Designing a minibinder against ribosomal protein bL25

The target is large ribosomal subunit protein bL25 from Alphaproteobacteria: MSKSTITFNVELRERVGTGGSRAARREGLVPGVLYGGGDKPVAISLKRNEVLKAIETGHFLSSTATLVHQGKKQLVIPQAIQMHPVSDQPMHVDLFRVSANQQIKVEVQVHFHGEEVSPGLKKGGTLNVVRHTVELLVPAGNIPESLDADVSTLEIGDNVKISDIKLPDDAEPTITDRDFTIATIAGRTAQAETTDEDGDEEATETEAAADEDNGEDEAED

The starting binder has 88 residues: SMEGLTEEEVLERLREFKEEYRRRKKEFKSGEMDDEDYIEFYLDLYLEIAEAMQRLLELRRKKYGLTDDEYFNNYRESWKEYQEEMNQ

The two are predicted to dock like this:
Amino acid sequence: MSKSTITFNVELRERVGTGGSRAARREGLVPGVLYGGGDKPVAISLKRNEVLKAIETGHFLSSTATLVHQGKKQLVIPQAIQMHPVSDQPMHVDLFRVSANQQIKVEVQVHFHGEEVSPGLKKGGTLNVVRHTVELLVPAGNIPESLDADVSTLEIGDNVKISDIKLPDDAEPTITDRDFTIATIAGRTAQAETTDEDGDEEATETEAAADEDNGEDEAED
Amino acid sequence: SMEGLTEEEVLERLREFKEEYRRRKKEFKSGEMDDEDYIEFYLDLYLEIAEAMQRLLELRRKKYGLTDDEYFNNYRESWKEYQEEMNQ
């Protein structure tokens, strides 16, 4: 599959004392460390414009990238990035080596479809999102950009659970002991009476439930 | 070098690295350390941490007989937890 994968053209660095990192930053490079995969950790330099482009995707820390060095490719996943507190420019990037077949745990965003035609929402219901992301175990070479939750047939009082989400063939949720809720459609009445599964199972759920726990005729949880 | 160290010895090294990182980060935030010195310190320390973490997880892989996927995810999770502790 040809996903839009971020590509970094990198150079290996010798582990030399002071001056090397300063010179690299002057030349528009961002220093970093490449580790994992059983090989010895190494210092690398990435191009600043490529790092900035990757950060702008909004998914830098949850997606894979391809490192290219002298024509050779290495799949990596970013582990951390340090930004300068004043200039807000990247100072250092940590990259973890992976192989495409490696099963990895990632948080994947949930996108909702069919809100415009949902019977529950047309009747004045409110979509109460319990989880904006789902942690999946997937092959590193096939990380989905998002999951689609179809709410087009939902009525007030209905919900979308993880079992209702179409997952990629090789993906599975990391939580397997229950069929957890992704979103609900709440009526206009005080929703506290209809939250059988309530929203306190996750921090995100708790915060969302609290936001929607304004009891004056909001019909939210 | 981490060659030959036991799991306990590697864990002690990781605790020492974490303490040193926190100390230097305070110096950087207070202005006692300039950007260039902090970055060079950070790079040097992070390579040592990466070597220690790799040794630790290789020892645990042998101890528990982990599959490649179990090893990788444990490595990544342990690294993430360690980084979060360092940055507190």

The binder's second helix runs from the target's basic R22 and R25, past its M91 and H92, to its Y35 and P41. The third helix covers target F96 and the stretch from Q102 to K105. All structures and binding outcomes here are computed predictions, not measurements. Each variant adds mutations to the template, meaning the best binder so far, and residues belong to the binder unless marked as the target's.

In the starting design, E36 forms salt bridges with target R22 and R25, and Y46 rests on target D94. Does E36D + Y46M improve predicted binding, or is it a liability?

Result: It improves predicted binding and becomes the template. D36 keeps both bridges and adds a hydrogen bond to target S21, while M46 makes only glancing contacts. The shorter acid may fit this basic patch better, though either mutation could be responsible.

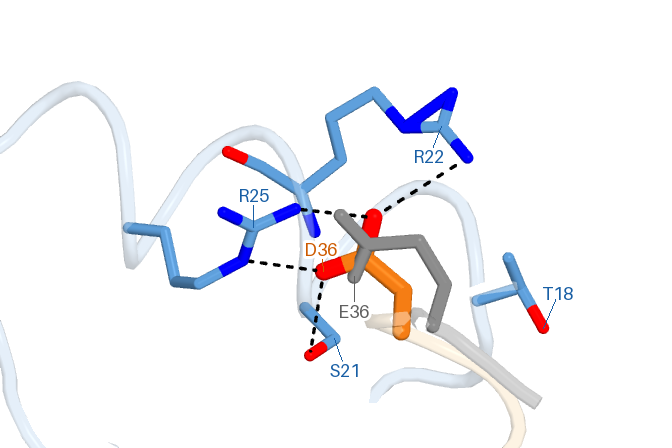
E36D, with the old side chain gray, the new one orange, and target S21, R22 and R25 blue. Here and below, any dashes link polar atoms that lie close in one sampled model; only those that persist from model to model count as bonds in the text.

L47 lies against target V33, P41 and V42, and Y75 against target G36 and F96, while M46 and E77 hardly engage. Is the effect of M46L + L47W + Y75N + E77Y on predicted affinity positive, negative, or null?

Result: Negative. L46 gains packing and Y77 stays peripheral, but W47 loses target V33 and V42, and N75 loses target G36. Tryptophan may be too bulky here, or asparagine a poor substitute for a ring.

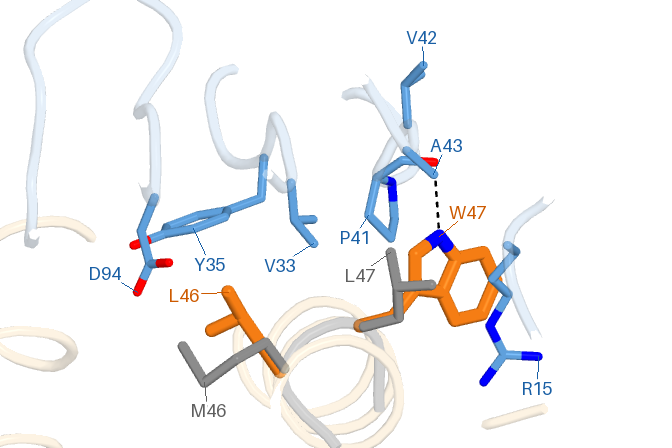
L47W and M46L near target V33, Y35, P41 and D94.

F17 has no steady target contact, whereas F72 nestles among target F96, V98, Q102 and I104. Does F17Y + F72D compromise modelled binding relative to the template?

Result: Yes, it compromises it. Y17 stays off the interface, and D72 retains only target Q102, with a hydrogen bond. A charge beside this largely hydrophobic patch is probably costly.

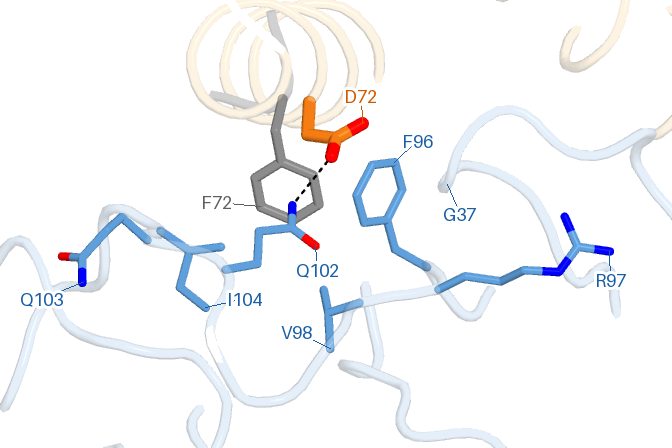
F72D beside target F96, V98, Q102 and I104.

D36 engages target S21, R22 and R25, and N73 hydrogen bonds to the backbone of target Q103. Before ordering D36E + N73D, would you expect it to hurt binding?

Result: Yes, predicted binding suffers. E36 keeps the salt bridges but loses target S21, and D73 has no steady partner. Aspartate lacks asparagine's side-chain hydrogen bond donor, which may explain the lost backbone contact.

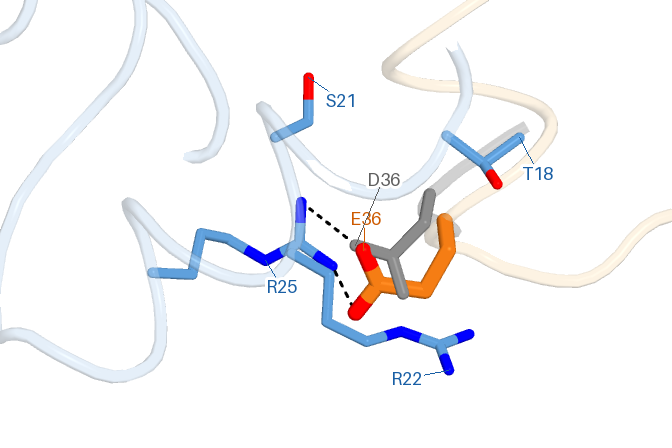
D36E among target S21, R22 and R25.

Y38 touches target M91, and Y42 hydrogen bonds to target Q82 and D94. R76 reaches target I77, Q79, F96 and K105, the last of which E77 grazes. Is Y38E + Y42R + R76N + E77D a gain for predicted binding, or a liability?

Result: It's a large liability. D77 gains a salt bridge to target K105, but E38 disengages, R42 loses the hydrogen bonds, and N76 keeps only target F96. Losses on two helices probably add up.

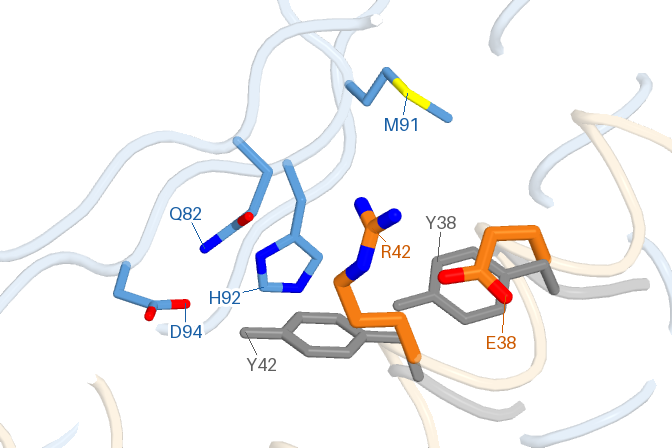
Y42R and Y38E facing target Q82, M91, H92 and D94.

Loop residue D34 pairs with target R22, and F72 covers the patch around target F96. Is the computed effect of D34S + F72S on affinity positive, negative, or null?

Result: Null, so the template stays. S34 drops the salt bridge, and S72 only brushes target F96 and Q102. Neither the bridge nor the ring seems essential, although new packing elsewhere, including Y75 against target Y35, may compensate.

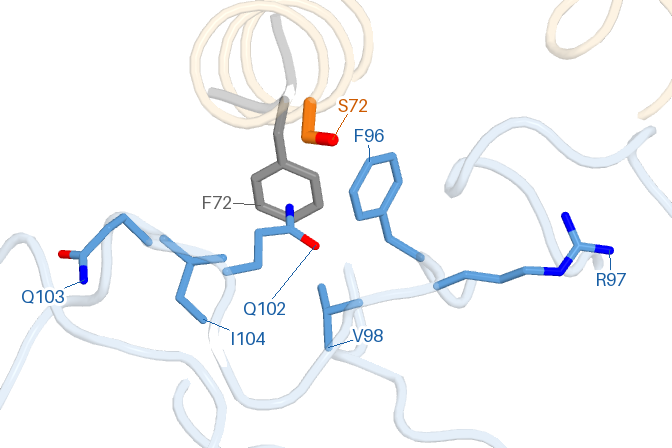
F72S beside target F96, V98, Q102 and I104.

D35 hydrogen bonds to target H84, while D36 holds target S21, R22 and R25. Does D35N + D36E compromise predicted binding?

Result: Yes, it does. N35 preserves its hydrogen bond, but the binder shifts, and E36 loses target S21 and the bridge to target R22. Both variants restoring E36 have fared worse, suggesting that its extra length fits poorly, though neither tests it alone.

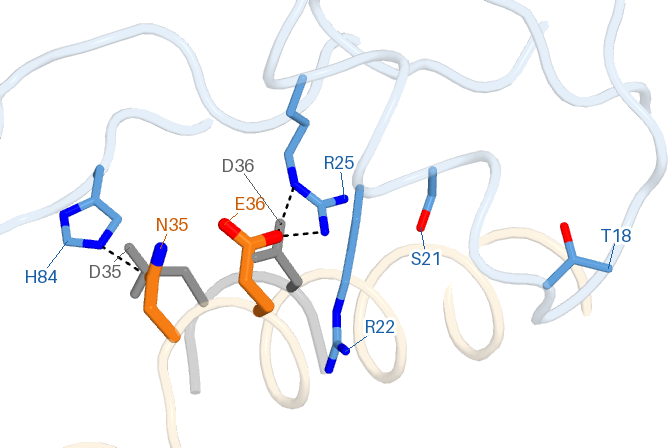
D36E and D35N near target S21, R22, R25 and H84.

D34 bridges to target R22, and Q83 hydrogen bonds to target D94. If you ordered D34L + Q83M, should you expect weaker binding?

Result: Yes, modelled binding suffers. Neither new side chain finds a steady partner. Since losing the D34 bridge was tolerated earlier, the likelier costs are an exposed leucine or the lost contact with target D94.

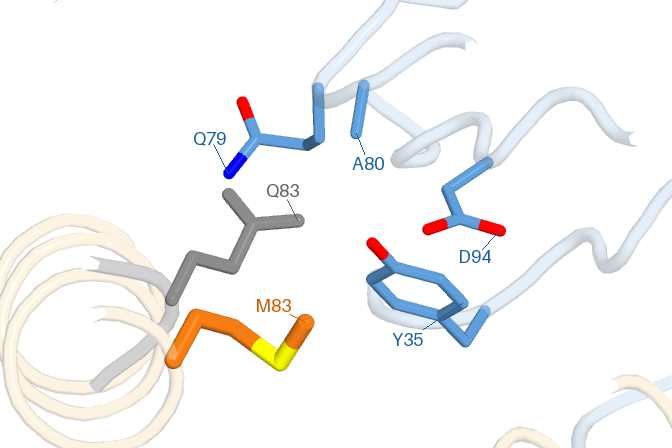
Q83M near target Y35, Q79, A80 and D94.

L43 leans on target R13. W79 lies against target Y35 and Q79, hydrogen bonding to the tyrosine. Does L43A + W79Q improve predicted binding, or is it a liability?

Result: It improves predicted binding, and both mutations enter the template. A43 sits against target P31, the binder's Q79 still touches target Y35, and D44 replaces E40 in a salt bridge to target R13. Smaller side chains may let the helices settle more comfortably.

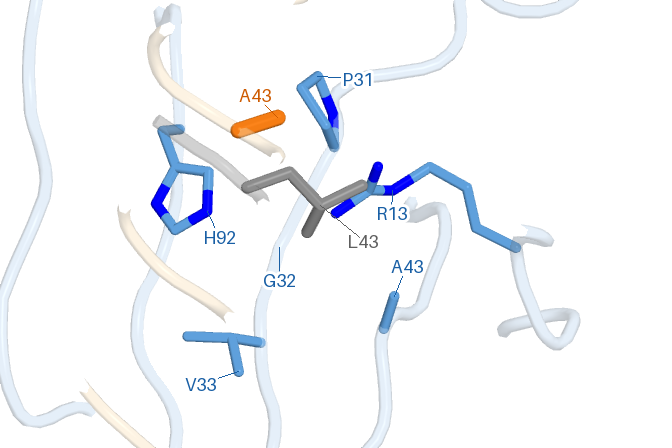
L43A among target R13, P31, V33 and H92.

F72 now touches target F96 and Q102, and N74 has no steady partner. Y75 meets target Y35, G36 and F96, and the binder's Q79 also meets target Y35. Is the effect of F72S + N74R + Y75W + Q79M on modelled affinity positive, negative, or null?

Result: Positive, and all four carry forward. S72 touches target F96 and hydrogen bonds to target Q102, while R74 remains free. W75 spans target Y35 and F96, with M79 also against that tyrosine. Better nonpolar cover of these rings is plausible, but no mutation can be credited alone.

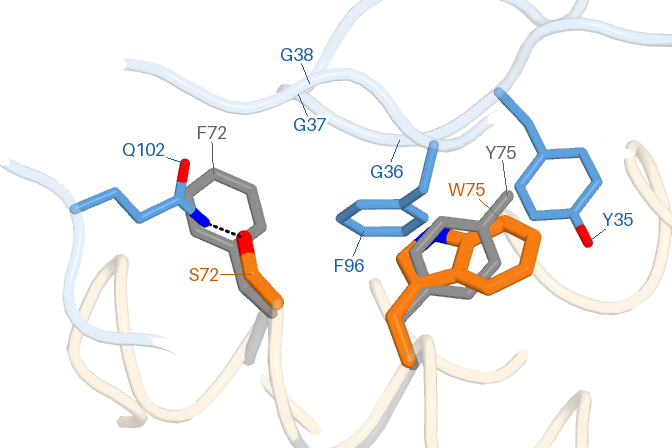
F72S and Y75W beside target Y35, F96 and Q102.

F28 rests on target H84 and P85, and D35 hydrogen bonds to that histidine. Does F28H + D35A compromise predicted binding relative to the new template?

Result: No, it roughly matches the template, which stays. Both replacements make only faint contact, suggesting that this edge of the interface contributes little.

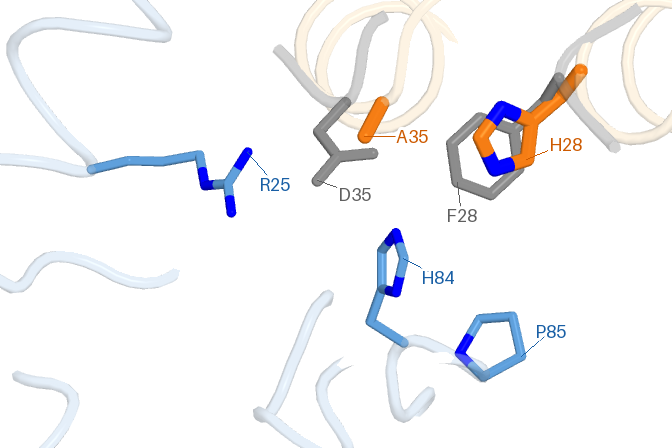
D35A and F28H near target R25, H84 and P85.

E51 lies against target P41, and Q83 hydrogen bonds to target D94. Before E51M + Q83R goes on an order sheet, is it predicted to hurt binding?

Result: No, it's essentially neutral and is not kept. M51 preserves the proline contact, while R83 touches target A80 and forms a salt bridge with target D94. The cost of stripping water from the charges may cancel the bridge's benefit.

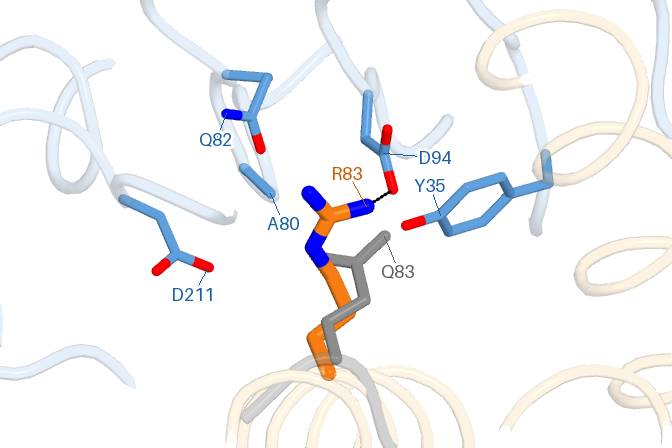
Q83R near target A80, Q82 and D94.

D34 pairs with target R22, and E40 contacts target S21 and the backbone of target G17. S72 meets target F96 and Q102, and W75 spans target Y35 and F96. Does D34I + E40T + S72L + W75V improve computed binding, or is it a liability?

Result: It's a liability. T40 moves to target A24 and L72 adds target I104, but positions 34 and 36 both lose target R22. V75 reaches the same rings with a smaller side chain. Thinner cover there, or an exposed I34, may contribute.

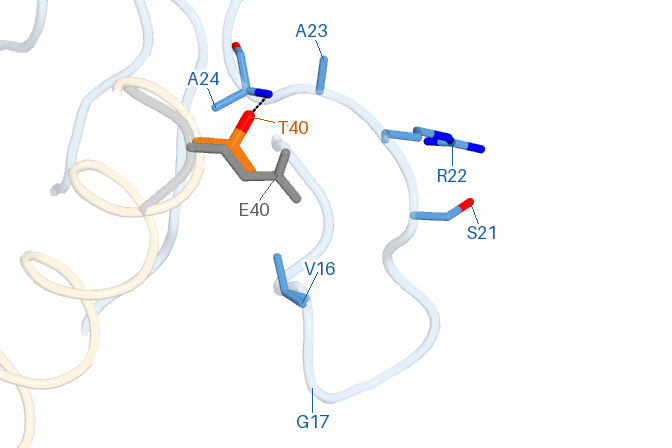
E40T near target G17, S21, R22 and A24.

F28 touches target H84 and P85, W75 covers target Y35 and F96, and L57 and R61 lack steady target contacts. Is the predicted effect of F28W + L57M + R61K + W75Y on affinity positive, negative, or null?

Result: Null, leaving the template unchanged. W28 lies on target P85 and M91, while M57 and K61 stay unengaged. Y75 keeps both ring contacts and adds target G36, so either aromatic residue seems to serve.

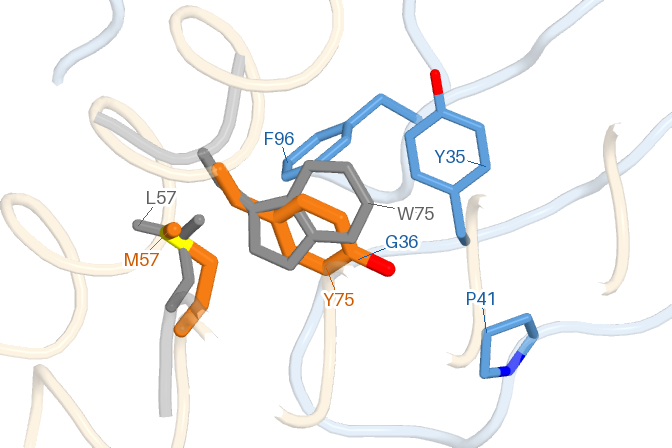
W75Y and L57M with target Y35, G36, P41 and F96.

E40 hydrogen bonds to the backbone of target G17, and Q83 to target D94. Does E40D + Q83F compromise modelled binding?

Result: No, it about matches the template and is set aside. D40 forms a salt bridge with target R25, and F83 lies against target A80 and D94. The new contacts may simply offset the lost hydrogen bonds.

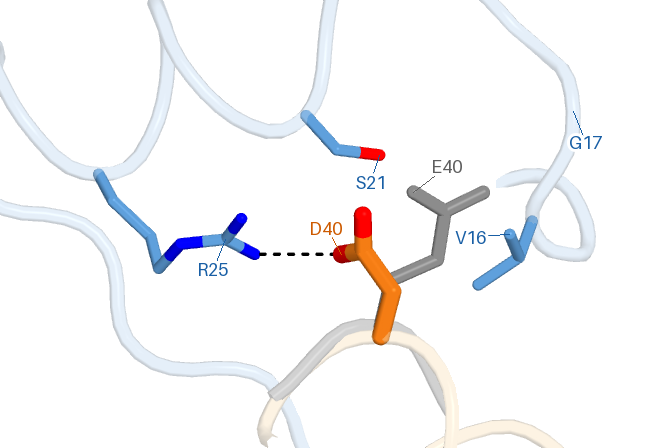
E40D near target G17, S21 and R25.

D36 bridges to target R22 and R25. Y42 rests on target Q82 and H92, hydrogen bonding to the glutamine. Before ordering D36G + Y42H, would you expect it to hurt binding?

Result: No, the prediction is essentially neutral, and the template stands. G36 gives up both bridges, while H42 loses the hydrogen bond but keeps its packing and adds target M91. Either the bridges matter less than they appear to, or the histidine compensates.

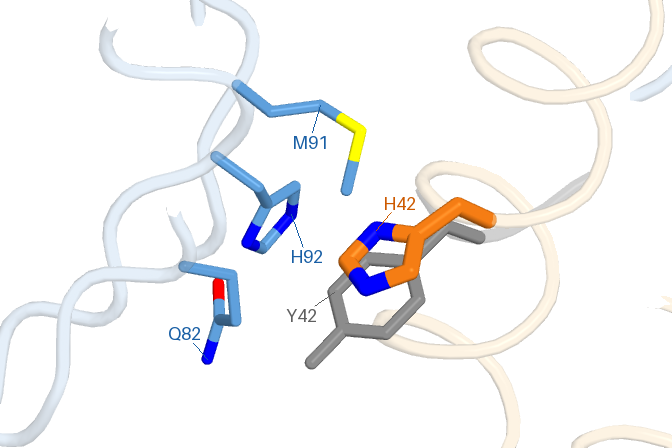
Y42H facing target Q82, M91 and H92.

D36 pairs with target R22 and R25, and L47 touches target P41 and V42. D69 rests on target Q103, and Q83 bonds to target D94. Is D36H + L47I + D69E + Q83Y a gain for predicted binding, or a liability?

Result: It's a liability. I47, E69 and Y83 keep their partners, but H36 disengages, and the unchanged N73 loses its hold on target Q103, I104 and K105. Since glycine was tolerated at 36, the disturbance around N73 may matter more than the missing bridges.

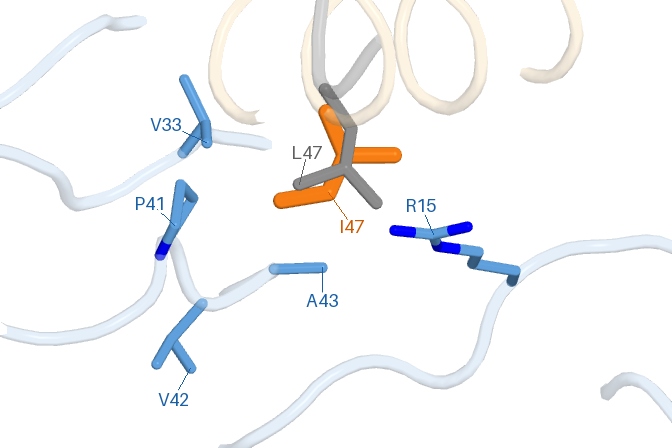
L47I among target R15, V33, P41 and V42.

E40 contacts target G17 and S21, and L47 sits on target P41 and V42. Is the effect of E40A + L47V on computed affinity positive, negative, or null?

Result: Null, so neither mutation is kept. A40 still touches target G17, V47 only skims target R13, V33 and A43, and D37 gains a hydrogen bond to target T18. Both mutated positions appear to tolerate trimming.

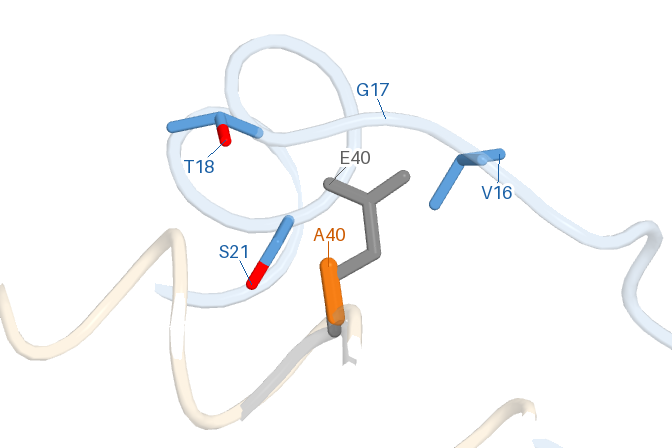
E40A near target G17, T18 and S21.

The best design carries E36D + L43A + Y46M + F72S + N74R + Y75W + W79M. It has a confidently modelled interface and is predicted to bind far better than the start: SMEGLTEEEVLERLREFKEEYRRRKKEFKSGEMDDDDYIEFYADLMLEIAEAMQRLLELRRKKYGLTDDEYSNRWRESMKEYQEEMNQ

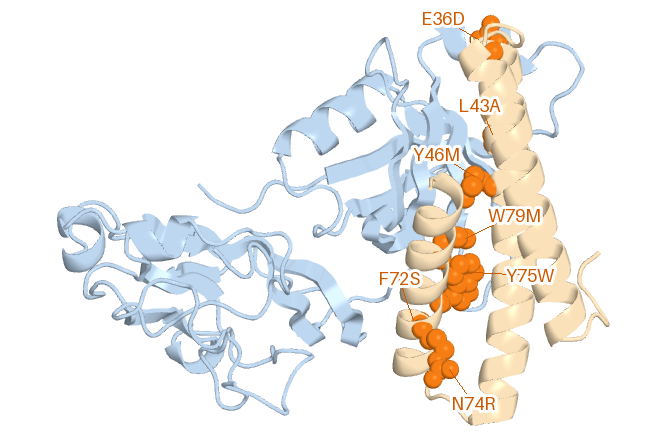
The final complex, with the target pale blue, the binder pale orange, and side chains that differ from the start as orange spheres.

On the binder's third helix, the predictions favor tryptophan or tyrosine at 75 over target Y35 and F96, with methionine at 79 alongside. They also favor keeping N73 and R76, which hydrogen bond to the target backbone at Q103 and K105. Position 72 accepts serine or phenylalanine, and 83 accepts glutamine, arginine or phenylalanine against target D94.

On the second helix, the favored pattern is tyrosine at 38 against target M91, tyrosine or histidine at 42 against target Q82 and H92, alanine at 43, methionine at 46, and a modest aliphatic residue at 47. Aspartate at 36 suits the target's arginines, though its bridges appear dispensable, and positions 28, 35 and 40 allow some variety.

The predictions argue against acids at 38, 72 and 73, small side chains at 75 and 76, glutamate at 36, tryptophan at 47, and hydrophobic residues at 34. Each of these preferences is inferred from mutations made in combination.